# Side-chain changes in a minibinder against a putative thioesterase

The target, a putative thioesterase from Actinomycetes: MKASLRPGLTAQLEYVVPAERTVPYLLPESEEFKALPPVLATGFLVGIVEWTCIRVLAGHLDDGEQTLGIHVDLSHEAPTPVGGLLTVQAELSNVDRRQLTFTVHAFDDAATVCRGSHRRAIIDTERFLARMSKRTAS

The starting minibinder, 69 residues long: GRNYDGLTEEEFEQAKAEILAEMRRDYAEWAEKAKGLSEEERKRLYAEMMRRYEEEWQRFVEARKKAQQ

The two are predicted to dock like this:
């Protein structure tokens, strides 16, 4: 990680909710999910939050480094329909070795949508893939 | 409300696309109209719009479930 990777870094993401990010599309094999109302799915909201946190880190990682999500503690406080404009704001609040903690907040035109925190781990991508290969070679 | 009884699978897919397109248009209209309204009126109209979507969607889902029996 670079020396510029410090608490206080921020990013914002604006996202117009398409039909394909609503609840019926989250798990297309699930008849139960297909019957639920077509508002932004919490699972896709988590993905949009992860994306915003990744944008906070742009330019602050070394070559060959990536991050993976390891924890979410998020509320989903209001529904956003198809066409709604979601704004996600993230701030890097803590750096502990290779663990990164973000504070997150999201809203649409009507209400607060999401509050909470997210953690990501910095990985060396080649080393991470090598470890995965050892798990399957017994 | 709209009647979804007796639709083919292809007609159900078309109806779904139309429901979602209407939701997108209605949200855009609400967002524009809401700029000139009090907080109370904005919230009331938003809740009414969301209730209409839920009701329309439940009619669609129920009719599709019947057609698959």
């Amino acid at each position: 990680m670079k020396a510029s990777l410090r608490p206080g870094l921020t990013a914002q993401l604006e996202y117009v909710v398409p039909a394909e990010r609503t609840v019926p599309y989250l798990l297309p094999e699930s008849e139960e999910f297909k019957a639920l109302p077509p508002v932004l799915a919490t699972g896709f909201l988590v993905g949009i939050v992860e994306w915003t946190c990744i944008r906070v880190l742009a330019g602050h990682l070394d070559d060959g480094e990536q991050t993976l999500g390891i924890h979410v503690d998020l509320s989903h406080e209001a529904p956003t329909p198809v066409g709604g404009l979601l704004t996600v704001q993230a701030e890097l609040s803590n750096v502990d070795r290779r663990q990164l903690t973000f504070t997150v907040h999201a809203f649409d035109d009507a209400a607060t949508v999401c509050r909470g925190s997210h953690r990501r781990a910095i990985i060396d991508t080649e080393r991470f893939l090598a470890r995965m290969s050892k798990r399957t070679a017994s | 409300g709209r009647n979804y009884d007796g639709l083919t699978e292809e007609e159900f897919e078309q109806a779904k696309a139309e429901i979602l397109a209407e939701m997108r248009r209605d949200y855009a209209e609400w967002a524009e109209k809401a700029k000139g309204l009090s907080e109370e009126e904005r919230k009331r109209l938003y809740a009414e719009m969301m209730r209409r979507y839920e009701e329309e969607w439940q009619r669609f889902v129920e009719a599709r479930k019947k057609a698959q029996q």

The site is built largely from loops and is rich in proline, alanine and glycine. The binder's first helix lies against target Ala19, Pro38, Pro81, Gly83, Gly84, Asp109 and Ala110. Its second helix shares part of that surface and also reaches target Pro24, Pro79 and the stretch from Ala35 to Pro37.

All structures and outcomes here are computed predictions, and none has been measured. Each trial alters the template, meaning the best design so far, which at first is the starting binder.

## Trial 1: Trp30→Tyr

Binder Trp30, in the first helix, rests against target Asp109 and Ala110. Does tyrosine here make a better or a worse binder?

Result: A worse binder is predicted, with no reliable placement on the target. The smaller ring may cover this loop less fully.

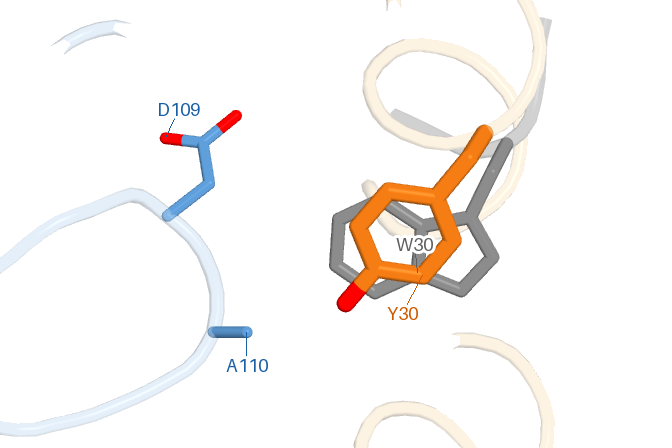
Trp30→Tyr beside target Asp109 and Ala110, with the old side chain gray, the new one orange and target residues blue. Throughout, dashed lines are the polar contacts of just the one model drawn; the discussion ignores those that don't recur across predictions.

## Trial 2: Met50→Glu

Binder Met50, in the second helix, lies against target Pro79 and Pro81. True or false: with glutamate here, the design no longer binds as well as the template.

Result: True, it is predicted to bind less well, and its pose is uncertain. Proline rings probably offer a charged group nothing to replace the water it would shed.

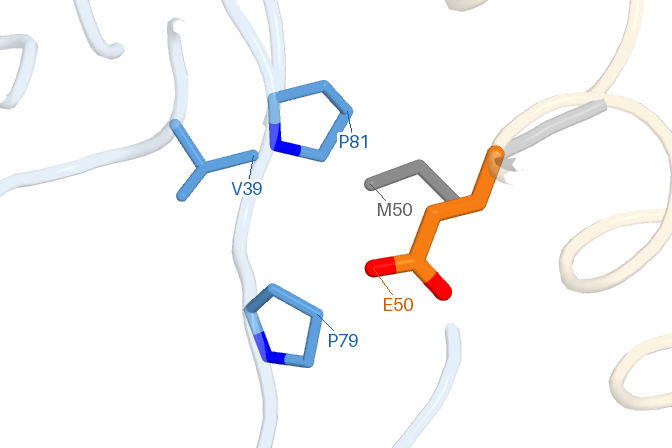
Met50→Glu with target Val39, Pro79 and Pro81.

## Trial 3: Tyr27→Arg

Binder Tyr27, in the first helix, covers target Pro81, Gly83 and Gly84 and hydrogen-bonds to Asp109. Is arginine here likely to hurt the interaction?

Result: Yes, it is expected to hurt, and no dependable pose emerges. Arginine could in principle pair with aspartate, but it may fit the exposed glycine backbone less well than a flat ring.

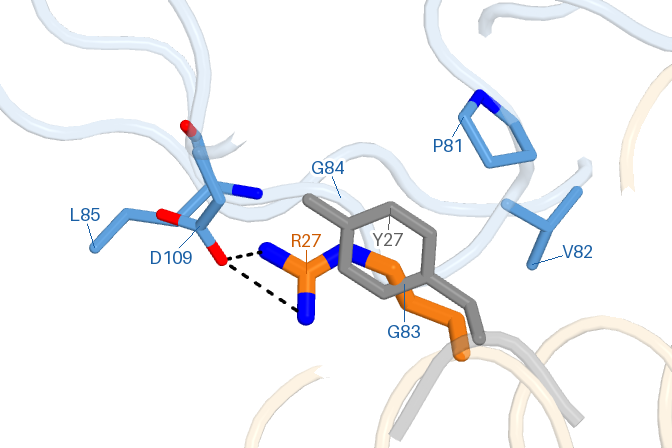
Tyr27→Arg with target Pro81 through Leu85 and Asp109.

## Trial 4: Tyr27→Phe

Phenylalanine keeps the binder's ring that lies over target Pro81, Gly83 and Gly84, but lacks the hydroxyl that bonds to Asp109. Is this a better or a worse binder?

Result: A worse one, by prediction, with its placement unresolved. Since only the hydroxyl is removed, the hydrogen bond probably matters.

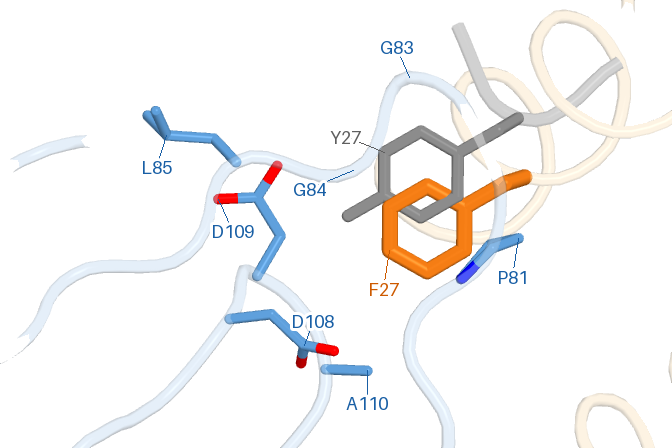
Tyr27→Phe with target residues including Pro81, Gly83, Gly84 and Asp109.

## Trial 5: Tyr46→Ile

Binder Tyr46, in the second helix, touches target Ala110 and hydrogen-bonds to the backbone of Pro79. True or false: isoleucine here weakens binding.

Result: True, modelled binding is weaker, and the new contacts are uncertain. Isoleucine has no hydroxyl and is probably too short to span the same gap.

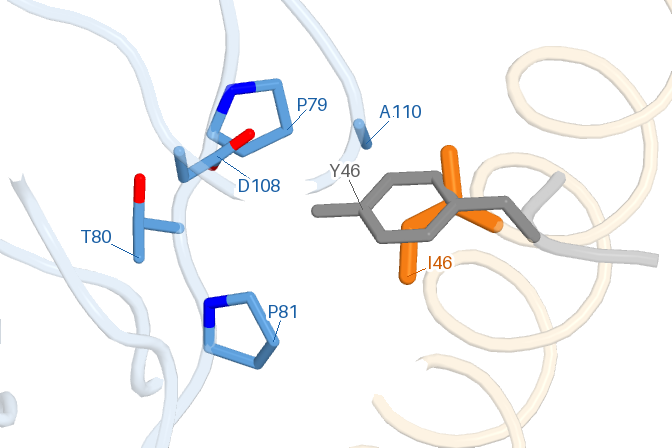
Tyr46→Ile with target Pro79 through Pro81, Asp108 and Ala110.

## Trial 6: Trp30→Arg

Arginine brings a positive charge to where binder Trp30 meets target Asp109 and Ala110. Is that likely to harm the interaction?

Result: Yes, harm is predicted, and the binder finds no clear position. Any attraction to the aspartate apparently fails to make up for the broad indole ring.

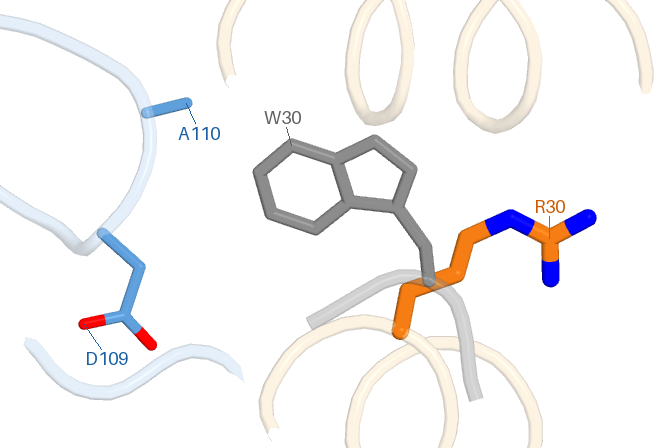
Trp30→Arg beside target Asp109 and Ala110.

## Trial 7: Tyr46→Glu

Glutamate replaces the binder tyrosine that bridges target Ala110 and the Pro79 backbone. Does the binder become better or worse?

Result: Worse, according to the prediction, which yields no trustworthy pose. Charged glutamate has no ring for packing and cannot donate a hydrogen bond, and nearby target Asp108 may repel it.

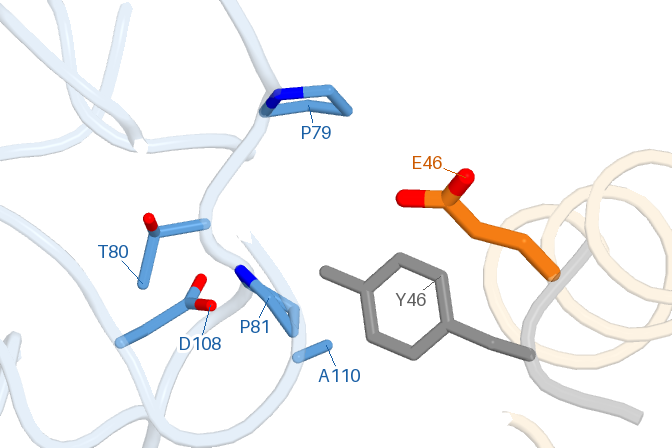
Tyr46→Glu with target Pro79 through Pro81, Asp108 and Ala110.

## Trial 8: Tyr27→Met

Flexible, nonpolar methionine replaces binder Tyr27, which contacts target Pro81, Gly83, Gly84 and Asp109. True or false: the design now binds less well than the template.

Result: True, and the predicted loss is large. No pose is reliable, but the steeper fall than with phenylalanine suggests that the ring contributes as well as the hydroxyl.

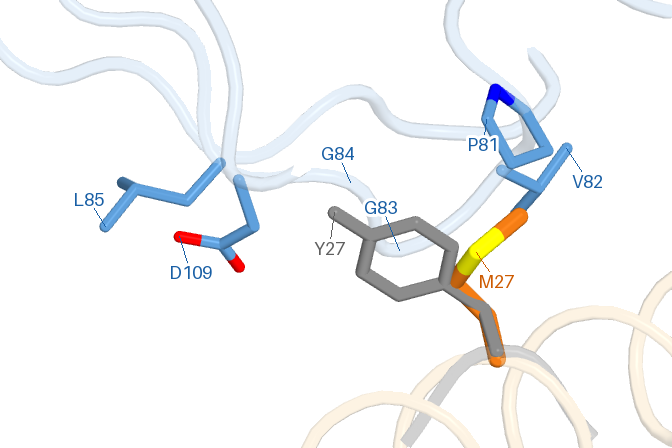
Tyr27→Met, overlaid on the template's pose, with target Pro81 through Leu85 and Asp109.

## Trial 9: Met23→Phe

Binder Met23, in the first helix, leans on target Pro38. Is phenylalanine here likely to hurt?

Result: Yes, predicted binding declines, and the arrangement of the complex is uncertain. A rigid ring may crowd a space that methionine can bend to fit.

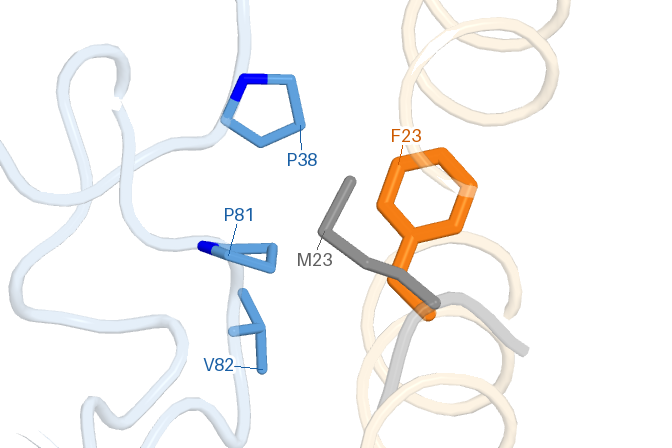
Met23→Phe with target Pro38, Pro81 and Val82.

## Trial 10: Trp30→Glu

Glutamate takes the place of the binder tryptophan lying on target Asp109 and Ala110. Is the binder better or worse for it?

Result: It is computed to be worse, without a settled pose. Loss of the large ring is the likely cause, perhaps with repulsion from the aspartate.

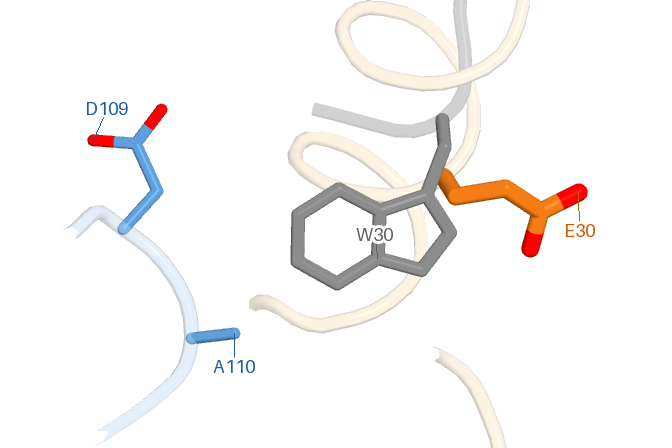
Trp30→Glu beside target Asp109 and Ala110.

## Trial 11: Gln58→Leu

Binder Gln58, in the second helix, only grazes target Ala35. True or false: with leucine here, binding falls below that of the template.

Result: False, it is predicted to bind about as well, and the template stays. Leu58 makes no lasting target contact, which suggests a peripheral position. Binder Met23 loses touch with target Pro38 at no evident cost.

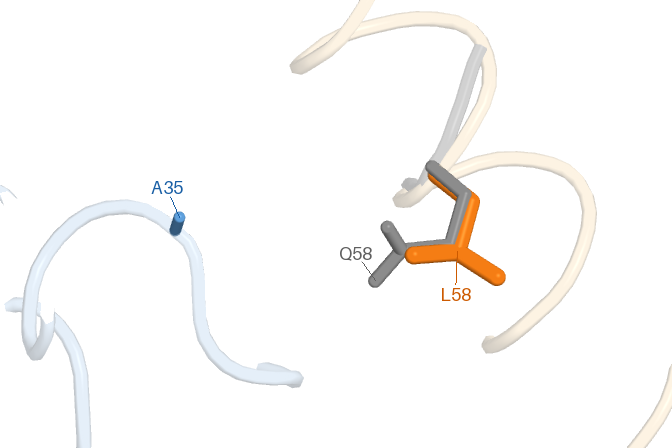
Gln58→Leu near target Ala35.

## Trial 12: Val61→Phe

Binder Val61, late in the second helix, sits against target Ala35. Would phenylalanine here be likely to hurt the interaction?

Result: Yes, it is expected to, and the binder cannot be placed with confidence. The ring may be too bulky so close to the target's helix.

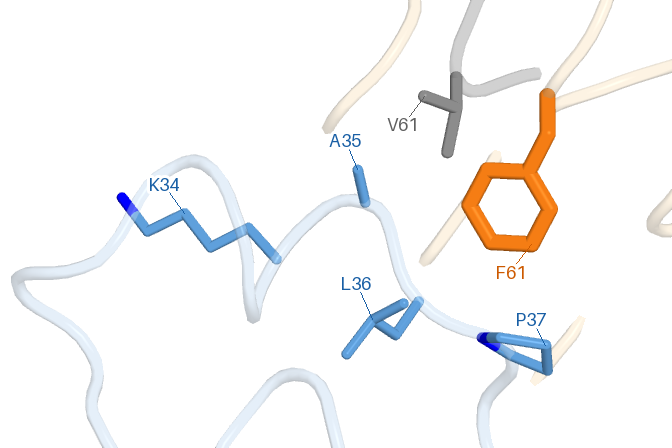
Val61→Phe with target Lys34 through Pro37.

## Trial 13: Val61→Trp

Tryptophan now replaces the same binder valine against target Ala35. Does it give a better or a worse binder?

Result: A worse binder is predicted, again with an unclear pose. Both aromatic replacements fare poorly, which points to limited room.

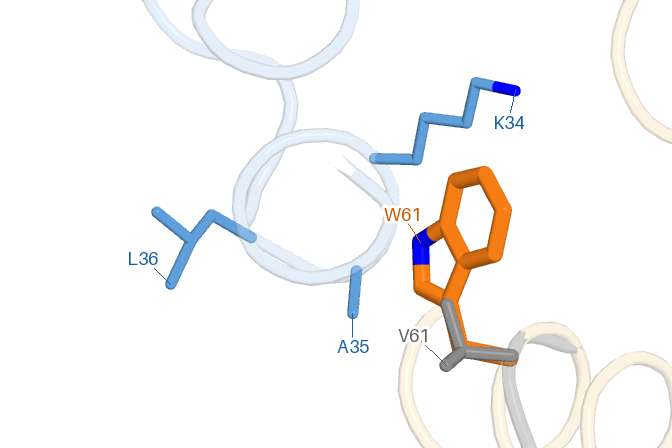
Val61→Trp, overlaid on the template's pose, with target Lys34, Ala35 and Leu36.

## Trial 14: Leu20→Tyr

Binder Leu20, in the first helix, touches target Ala19 and Pro38. True or false: with tyrosine here, the design no longer binds as well as the template.

Result: False, it is predicted to bind far better and becomes the template. Tyr20 keeps the old contacts, extends to target Thr22, Tyr25 and Val82, and hydrogen-bonds to Thr22. The larger side chain probably fills a hollow that leucine leaves partly empty.

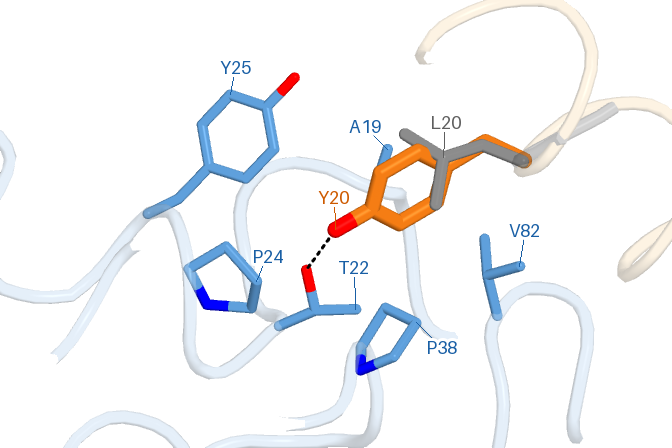
Leu20→Tyr with target Ala19, Thr22, Pro24, Tyr25, Pro38 and Val82.

## Trial 15: Trp30→Tyr

In the template carrying Tyr20, binder Trp30 still lies on target Asp109 and Ala110. Is tyrosine at position 30 likely to hurt in this setting?

Result: Yes, predicted binding is far worse. Tyr30 only brushes Ala110 and does not hold on to Asp109, supporting the idea that this loop needs tryptophan's breadth.

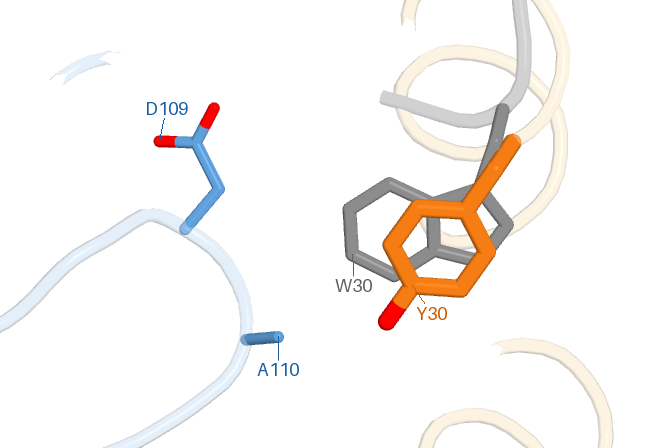
Trp30→Tyr next to target Asp109 and Ala110.

## Trial 16: Met23→Gly

Binder Met23 now touches target Pro38 and Val82, and glycine removes its side chain. Does that make a better or a worse binder?

Result: Neither; predicted binding stays comparable, and the template keeps Met23. Gly23 just skims target Val82. Binder Tyr53 comes into contact with target Pro38, while binder Arg24 leaves target Gly83. Neighbouring side chains may cover enough of this patch to make methionine dispensable.

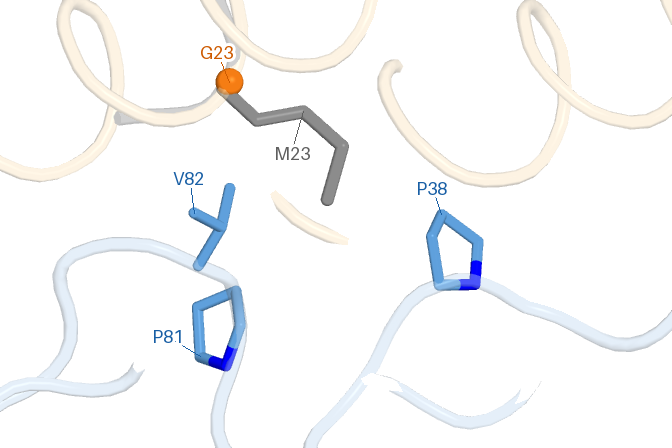
Met23→Gly with target Pro38, Pro81 and Val82.

## Trial 17: Glu54→Leu

Binder Glu54, in the second helix, has no persistent contact with the target. True or false: leucine here leaves the design binding less well.

Result: False, it is predicted to bind better, and Leu54 joins Tyr20 in the template. Leucine lightly touches target Pro37, Pro38 and Val39. Binder Tyr53 now rests on target Pro38 and hydrogen-bonds to its backbone, and binder Met23 trades Pro38 for Pro81. Packing is lost between binder Arg24 and target Gly83, and between binder Trp57 and target Leu36. The gain may come from removing a charge beside a nonpolar loop and letting Tyr53 settle there.

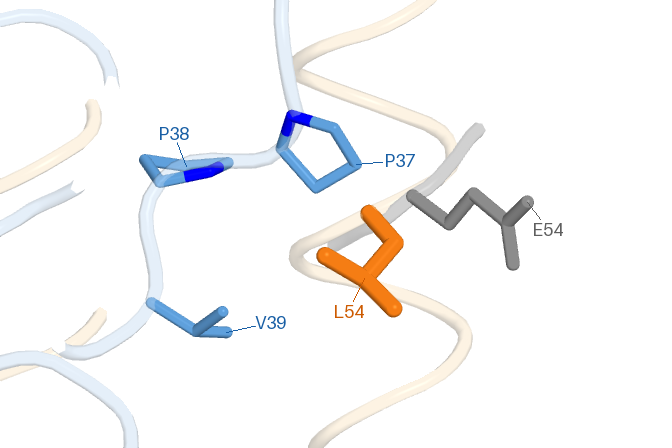
Glu54→Leu with target Pro37, Pro38 and Val39.

## Trial 18: Arg64→Val

Binder Arg64, near the end of the second helix, does not consistently touch the target. Is valine here likely to hurt the interaction?

Result: No, the interaction is expected to stay about the same, and the change is not kept. Valine forms no stable contact either, so the position probably lies outside the interface.

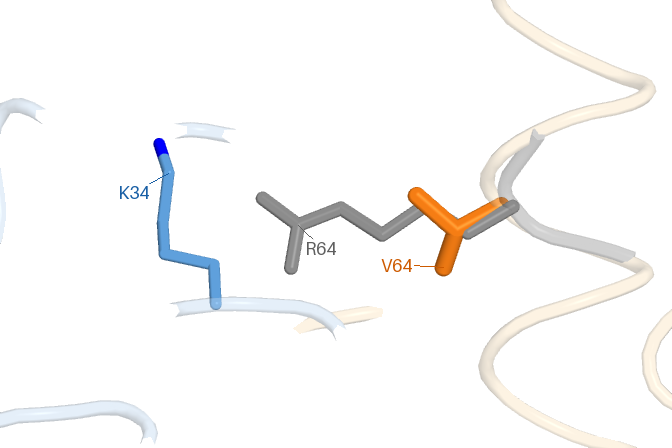
Arg64→Val near target Lys34.

## Trial 19: Tyr20→Phe

Binder Tyr20 nestles among target Ala19, Thr22, Tyr25, Pro38 and Val82, with a hydrogen bond to Thr22. Does phenylalanine make a better or a worse binder?

Result: Neither; modelled binding is comparable, and Tyr20 stays. Phe20 loses Thr22 but keeps the other partners, while binder Arg24 replaces Met23 against target Val82. The ring, more than the hydrogen bond, therefore seems to supply the benefit at this position.

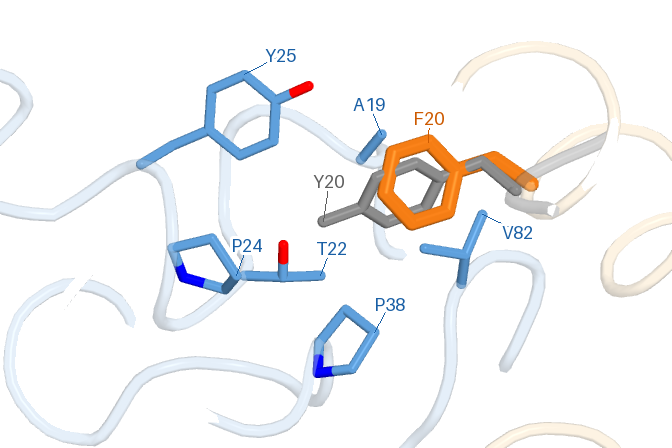
Tyr20→Phe with target Ala19, Thr22, Pro24, Tyr25, Pro38 and Val82.

## The final design: Leu20→Tyr + Glu54→Leu

The best design overall has a confidently modelled interface and is predicted to bind far better than the start.

Its sequence: GRNYDGLTEEEFEQAKAEIYAEMRRDYAEWAEKAKGLSEEERKRLYAEMMRRYLEEWQRFVEARKKAQQ

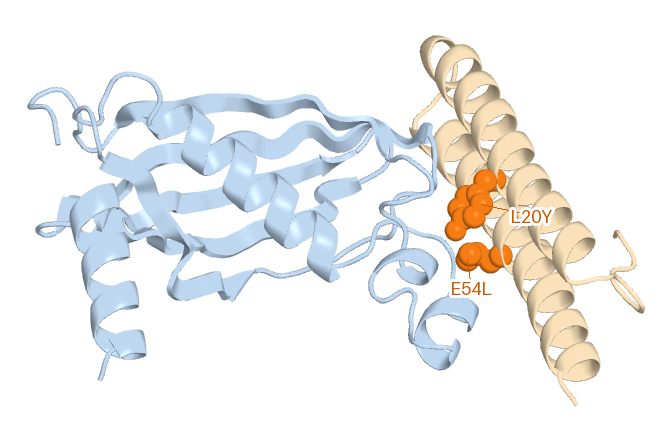
The whole final complex, with the target pale blue, the binder pale orange and the side chains from Leu20→Tyr + Glu54→Leu as orange spheres.

## What this target wants from a binder

The predictions favor aromatic side chains laid across the target's loops. Binder position 20 does best with a ring, either tyrosine or phenylalanine. Position 27 favors tyrosine, apparently for both its ring and its bond to target Asp109. Tryptophan at 30 and tyrosine at 46 outperform every replacement tried.

Beside the target's prolines, the predictions favor nonpolar residues over glutamate: methionine at binder position 50 and leucine at 54. Binder Arg42, Tyr53 and Trp57 hydrogen-bond to the target's backbone in the final model, though no trial tests them.

The changes to avoid, by these predictions, are smaller or charged side chains at binder positions 27, 30 and 46, and bulky rings at 23 and 61. Glycine at 23, leucine at 58 and valine at 64 are each expected to make little difference.